# Reading a minibinder's interface with the ferric uptake regulation protein

The ferric uptake regulation protein, Fur, is a bacterial transcription factor that controls iron homeostasis. The site considered here spans helices and loops in its N-terminal region, mixing nonpolar side chains with polar and charged ones.

Target sequence: MMVIIQNVGQYLLDNGIKPSIQRIKIFDFLMKNHEHPTVDKIFLSLSDEIPTLSKTTVYNTLKLFQSQGIVNIVNIEDHETRYDCDTSFHGHFKCLECKNLYDFELENTELNINKFEGFKITESHYYLKGLCKSCLSNKI

The binder has 87 residues and meets this site with its first three helices.

Starting sequence: GNEKGKRYFEGMSELNLIEAFANADEEDEEELVKDLKALGFTEKEVREFVRFAKKEYKKVLKGDEEALKRLKKALKELYETFLRRNQ

Predicted structure:
């Protein structure tokens, strides 16, 4: 469960990111939109309120957020990178019919990673794909 | 009016805006100049506001509550100027 951040600018500063208006607005959009948006979605949603916003700026801002650990990539599809500002360890389910992406908590997920003792693991992902209840029930 | 310009200011808290101006590096400042020029400000006005914000924010970090009040007032005046120029 993601805690609502009252001061995005201070949050960015606390995580080593100088706040700019564009950086604050991009992170605020991510925090308020739990649909795991793409670069294109963020750009289109914010282009009306930030006169000189570019896709390059959005992409570079998201890379910066990722590098400082406040945004994770959700690469459940090869051709579509999505971004998630909830950096807690959790799973993602994608419905193959409606394309909705759902968050879920991982409970007692036991993985034997003893093979990697002495390794440094820098990221971990848990993905499920299938049909959501609604799409499954719509089969005629 | 300029509905896009209103959202530039109103979609953020006063503190977020203050911090964005005060912590602007060179690249951030050029970004601010371009955005605010699109909203009707001159380059000189934007750069003067950035310098003012940086100066006052240093005082805020040392606990000067009056400096914070001056920053909030100046930000309100900046927004009111935008509204007047875009009526």
């Amino acid at each position: 469960m993601m805690v609502i951040i009252q001061n995005v600018g201070q949050y960015l500063l606390d995580n080593g990111i100088k706040p700019s208006i564009q950086r604050i607005k991009i992170f605020d959009f991510l925090m308020k939109n739990h649909e795991h948006p793409t670069v294109d979605k963020i750009f289109l949603s914010l282009s009306d309120e930030i006169p000189t916003l570019s896709k390059t700026t959005v992409y570079n801002t998201l890379k910066l957020f990722q590098s400082q650990g406040i945004v994770n990539i959700v690469n459940i599809e090869d051709h579509e990178t999505r971004y998630d500002c909830d950096t807690s360890f959790h799973g993602h389910f994608k419905c193959l019919e409606c394309k909705n992406l759902y968050d879920f908590e991982l409970e007692n997920t036991e993985l034997n990673i003893n093979k990697f003792e002495g390794f440094k693991i820098t990221e971990s992902h848990y993905y499920l794909k299938g049909l959501c209840k609604s799409c499954l029930s719509n089969k005629i | 009016g300029n509905e896009k310009g209103k959202r530039y200011f109103e979609g953020m808290s006063e503190l977020n805006l203050i911090e964005a101006f005060a912590n602007a590096d060179e690249e951030d400042e050029e970004e601010l100049v371009k955005d605010l020029k699109a909203l009707g400000f001159t380059e000189k006005e934007v750069r003067e506001f950035v310098r003012f914000a940086k100066k006052e924010y240093k005082k805020v970090l040392k606990g000067d509550e009056e400096a914070l009040k001056r920053l909030k007032k100046a930000l309100k005046e900046l927004y009111e100027t935008f509204l007047r120029r875009n009526q």

Every structure and outcome here is computed, and none has been measured in the laboratory. Each round changes the parent, meaning the best design so far, and is judged against it. Residues belong to the binder unless labelled as the target's.

## Helices 2 and 3

Round 1 combines p.Asn16Ala and p.Glu19Gly in helix 2, and the modelled interface deteriorates. In the parent, Asn16 hydrogen-bonds to the backbone of target Gly9 and rests against target Ile24, while Glu19 only grazes the surface. The variant cannot be placed reliably. Alanine lacks the hydrogen-bonding amide and glycine tends to loosen helices, so either could be responsible.

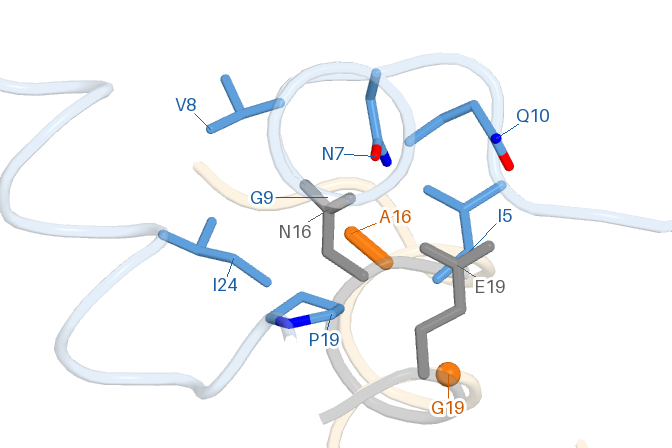
Changes p.Asn16Ala and p.Glu19Gly, with old side chains gray, new ones orange, and target residues including Gly9 and Ile24 blue. In every panel, a dashed line is a polar contact in that particular model; only those that persist from model to model count as bonds in the text.

Round 2 pairs p.Ala20Leu in helix 2 with p.Leu39Pro in helix 3. The modelled interface deteriorates sharply. Ala20 normally lies against target Ser20 and Ile21, and Leu39 against target Pro51; the new contacts are uncertain. Leucine may crowd a tight space, and proline may distort its helix.

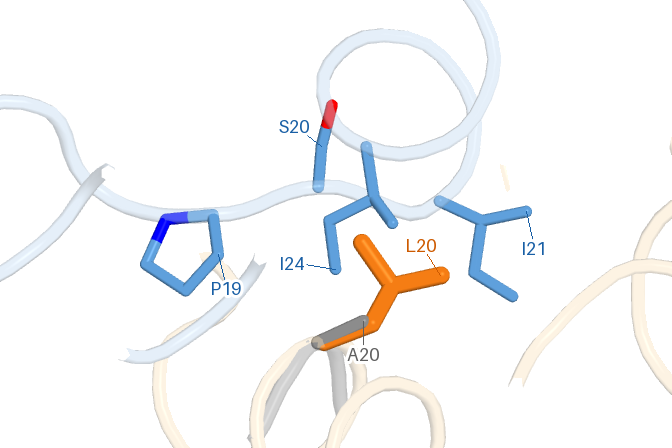
Change p.Ala20Leu, overlaid on the parent's pose beside target Ser20 and Ile21.

With p.Glu31Asp in helix 3, round 3 leaves the modelled interface essentially unchanged. Glu31 leans on target Gln22, whereas the shorter aspartate only skims target Gln22 and Thr52. That packing seems to matter little here, and the parent stays.

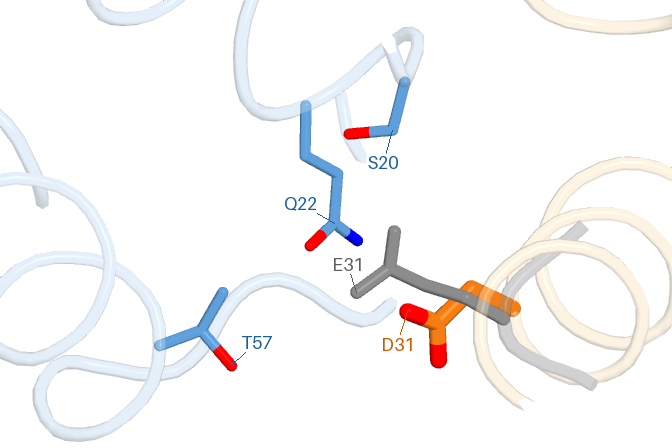
Change p.Glu31Asp near target Ser20, Gln22 and Thr57.

Round 4 introduces p.Asn16Tyr and p.Asp35Asn, and the modelled interface deteriorates greatly. Asp35, in helix 3, hydrogen-bonds to target Gln22 and to both the side chain and backbone of target Thr52, and also touches target Pro51. No dependable arrangement emerges for the variant. Removing that charge could disturb the network, or tyrosine could be too bulky to replace Asn16.

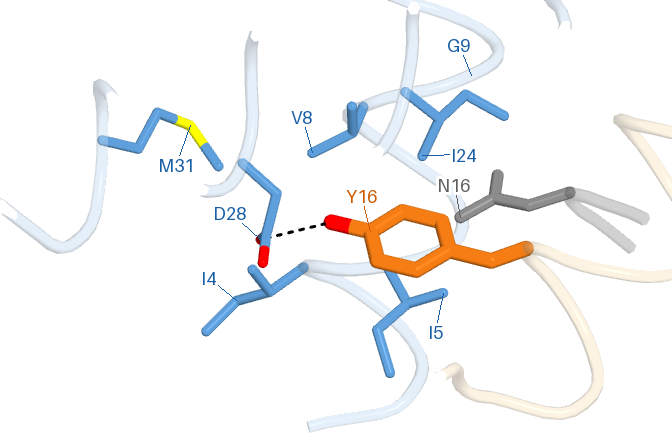
Change p.Asn16Tyr among target Val8, Gly9 and Ile24.

In round 5, p.Asp35Ser and p.Ala38Val leave the modelled interface about level, and neither is kept. Ser35 retains only a hydrogen bond to target Thr52, and Val38 meets target Pro51 as alanine does. Meanwhile Glu31 gains hydrogen bonds to target Gln22 and Thr52, suggesting that a neighbour one helical turn away can compensate.

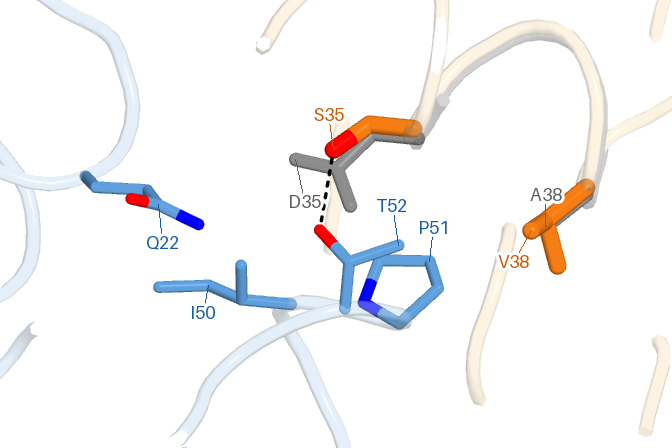
Changes p.Asp35Ser and p.Ala38Val beside target Gln22, Pro51 and Thr52.

## Helix 1 and the charged contacts

Round 6 tries p.Lys4Arg with p.Glu19Asn, and the modelled interface holds steady. In helix 1, Lys4 touches target Asp48; arginine also reaches target Glu49 and Pro51. Asn19 replaces glancing contacts with a hydrogen bond to target Asn7 and packing against target Gly9. Added contacts evidently need not make a better design, and the parent remains.

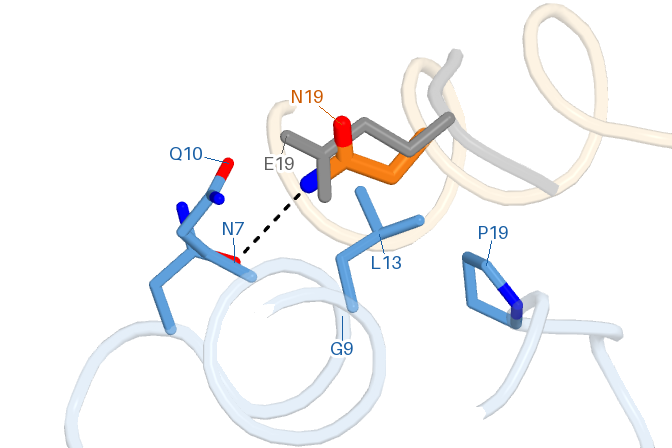
Change p.Glu19Asn facing target Asn7, Gly9 and Gln10.

Round 7 makes p.Tyr8Arg alone, and the modelled interface deteriorates severely. Tyr8 lies against target Ile21 and Pro51, with a backbone hydrogen bond to target Lys25. With arginine, the binder has no convincing placement. A flexible, charged side chain probably substitutes poorly for a ring between nonpolar residues.

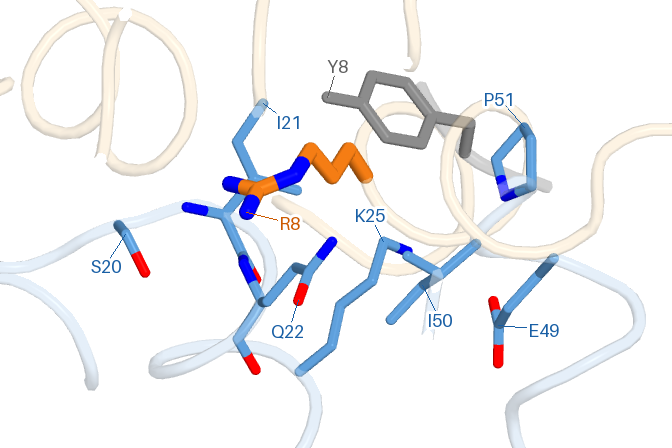
Change p.Tyr8Arg, superimposed on the parent's pose near target Ile21, Lys25 and Pro51.

Next door, p.Arg7Phe in round 8 makes the modelled interface deteriorate steeply. Arg7 contacts target Glu49 and has a backbone hydrogen bond to target Lys25; the variant's contacts cannot be trusted. Target Asp48 and Glu49 form an acidic edge that plausibly prefers a positive side chain to a neutral ring.

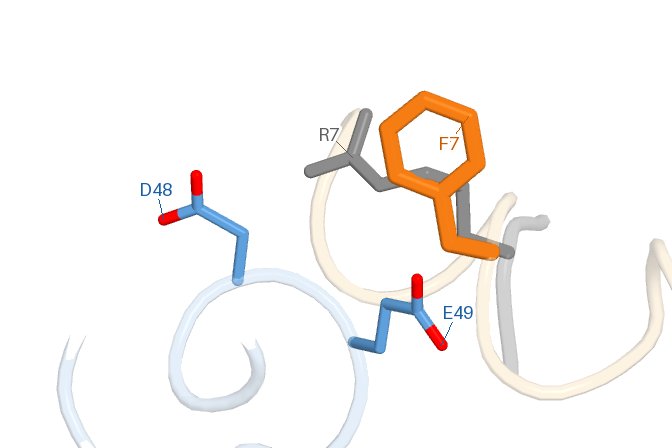
Change p.Arg7Phe opposite target Asp48 and Glu49.

Round 9 joins p.Arg7Glu to p.Asp35Tyr, bringing a large deterioration in the modelled interface. The binder's position becomes uncertain. Glutamate may be repelled by the acidic edge, while tyrosine may not fit where Asp35 bonds to target Gln22 and Thr52.

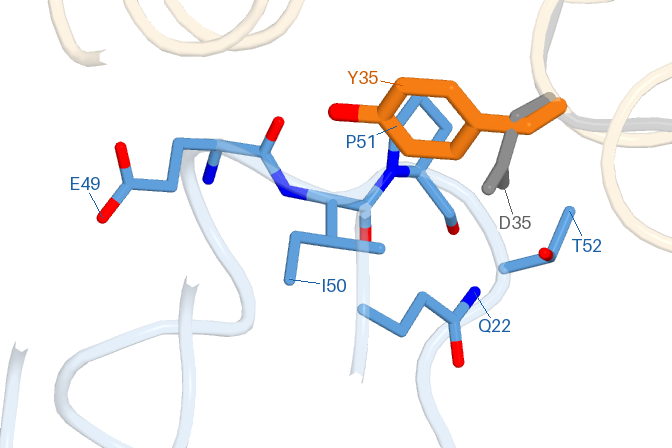
Change p.Asp35Tyr, laid over the parent's pose beside target Gln22, Pro51 and Thr52.

After p.Asp28Glu in round 10, the modelled interface deteriorates. Asp28, in helix 3, forms a salt bridge with target Arg23, but the glutamate variant finds no reliable placement. Since the charge is preserved, the extra length or flexibility is the likely difficulty.

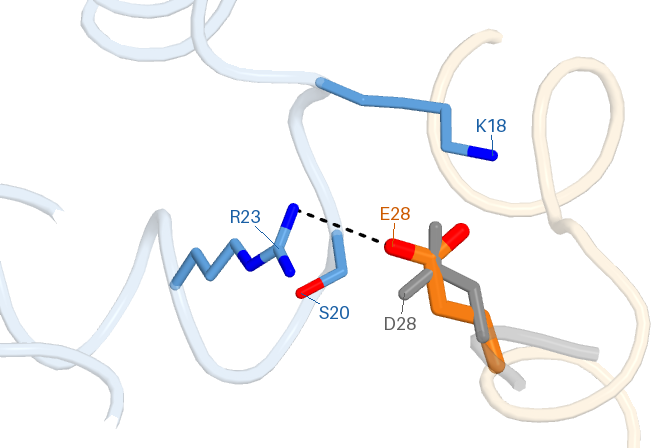
Change p.Asp28Glu near target Lys18, Ser20 and Arg23.

## Around the target's prolines

Round 11 combines p.Asn23Tyr and p.Leu39Phe. The modelled interface improves greatly, and this design becomes the parent. In helix 2, Asn23 scarcely reaches the target, whereas tyrosine settles against target Leu13 and Pro19. Phe39 takes over leucine's contact with target Pro51. Aromatic rings often stack well on proline, which could explain a benefit at either position, though neither change is isolated. Some packing is lost: Tyr8 leaves target Pro51, and Leu17 and Leu32 ease away from target Ile21.

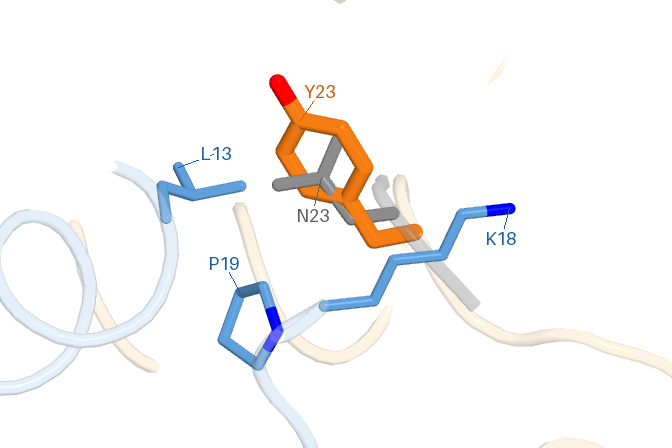
Change p.Asn23Tyr beside target Leu13, Lys18 and Pro19.

Round 12 applies p.Glu31Asp to this parent, and the modelled interface improves, so the change is carried forward. Both side chains only brush target Gln22 and Thr52, leaving the gain unexplained locally; elsewhere, Tyr8 regains target Pro51. The same change is neutral in round 3, so its effect appears to depend on the surrounding sequence.

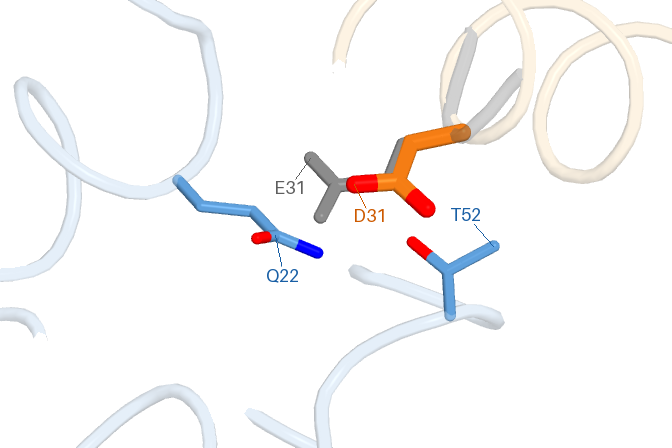
Change p.Glu31Asp alongside target Gln22 and Thr52.

## The target's acidic edge and N-terminal patch

With p.Arg7Glu and p.Leu32Ile in round 13, the modelled interface deteriorates sharply. In this parent Arg7 also forms a salt bridge with target Asp48, while Leu32, in helix 3, hardly meets target Ile21. The variant cannot be positioned with confidence. Charge reversal is the likelier cause, although a branched isoleucine could also strain the helix.

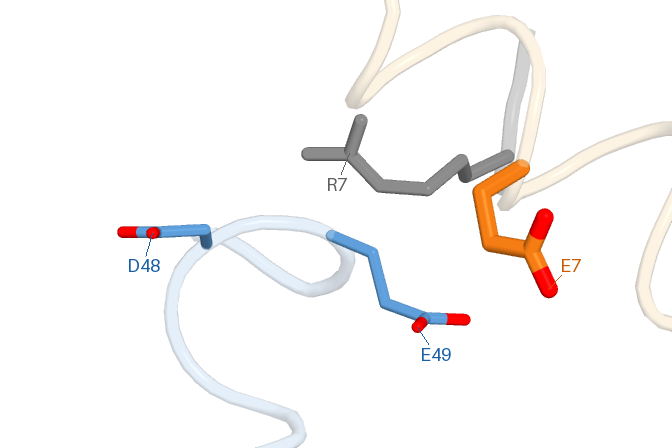
Change p.Arg7Glu facing target Asp48 and Glu49.

Round 14 brings p.Lys4Asn and p.Glu19Leu; the modelled interface improves, and both enter the parent. Asn4 keeps the contact with target Asp48 and adds a hydrogen bond to its backbone. Leu19 nestles against target Gly9, Gln10, Leu13 and Pro19, a largely nonpolar patch that glutamate only skirts. Ser13 and Asn16 gain hydrogen bonds to target Asn7, which Leu15 now touches too, while Tyr8 again loses target Pro51. Either change, or these accompanying shifts, could supply the gain.

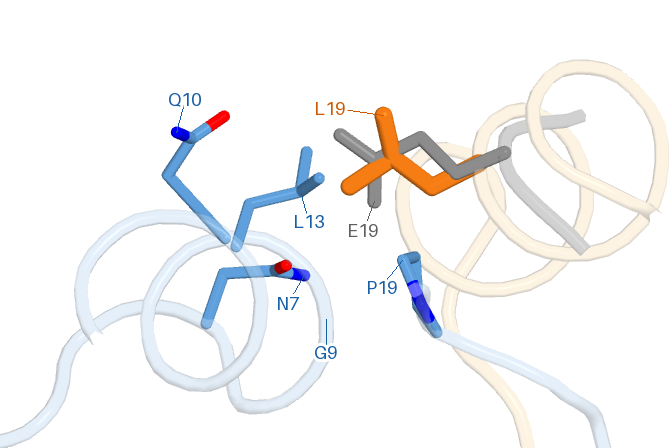
Change p.Glu19Leu among target Gly9, Gln10, Leu13 and Pro19.

In round 15, p.Asn16Thr and p.Asp28Gln make the modelled interface deteriorate greatly. Thr16 preserves the contacts with target Asn7 and Ile24 but loses the hydrogen bond to the backbone of target Gly9, and Ser13 loses its bond to target Asn7. Gln28 rests on target Ser20, where Asp28 is now only marginally touching target Ser20 and Arg23. Threonine's shorter reach may be responsible, though the lost charge at position 28 could contribute.

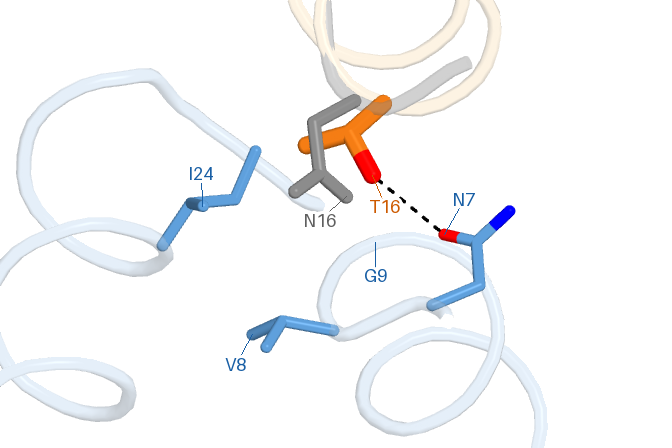
Change p.Asn16Thr near target Asn7, Gly9 and Ile24.

Round 16 tests p.Tyr8Trp with p.Asn16Leu, and the modelled interface deteriorates severely. The parent's Tyr8 sits against target Ile21 and Ile50, and the variant yields no trustworthy arrangement. Tryptophan may be too large there, and leucine, though similar in size to asparagine, cannot make its side-chain hydrogen bonds.

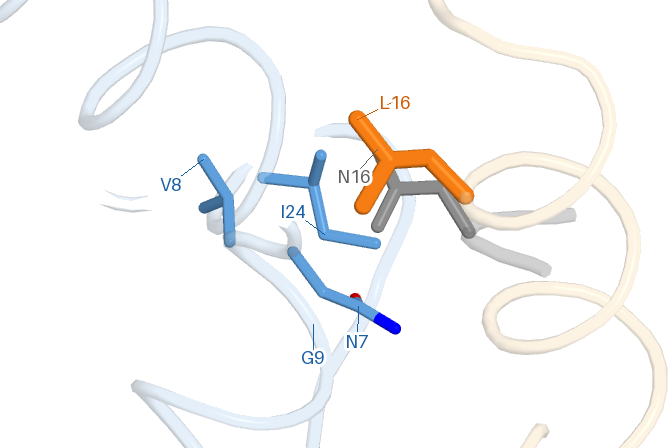
Change p.Asn16Leu beside target Asn7, Val8, Gly9 and Ile24.

## The interface as a whole

The best design is that of round 14, carrying p.Lys4Asn, p.Glu19Leu, p.Asn23Tyr, p.Glu31Asp and p.Leu39Phe. Its interface is confidently predicted and ranks far above that of the starting design.

Final sequence: GNENGKRYFEGMSELNLILAFAYADEEDEEDLVKDLKAFGFTEKEVREFVRFAKKEYKKVLKGDEEALKRLKKALKELYETFLRRNQ

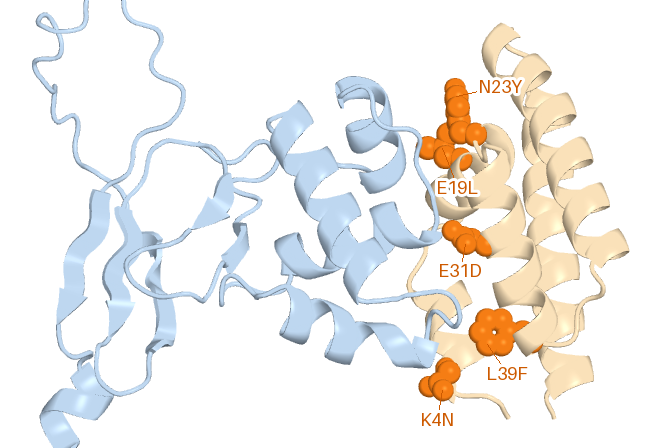
The whole final complex, with the target pale blue, the binder pale orange, and side chains that differ from the start as orange spheres.

The predictions favor a binder that covers the target's nonpolar patches: leucine at 19 and tyrosine at 23 over target Leu13 and Pro19, phenylalanine at 39 on target Pro51, and Tyr8, Met12 and a small Ala20 around target Ile21. Support for positions 19, 20, 23 and 39 comes from paired changes, and Met12 is never varied.

Around that packing, they favor well-placed polar groups: Asn16 bonding to target Asn7 and the backbone of target Gly9, a positive Arg7 beside the acidic edge, Asn4 at the backbone of target Asp48, and short side chains such as aspartate at 31 and 35 near target Thr52.

They disfavor arginine at 8, phenylalanine at 7 and glutamate at 28, each tested alone. Paired changes also argue against glutamate at 7, bulk at 20 or 35, and proline at 39. Every variant that replaces Asn16 fares worse, although each carries a second change.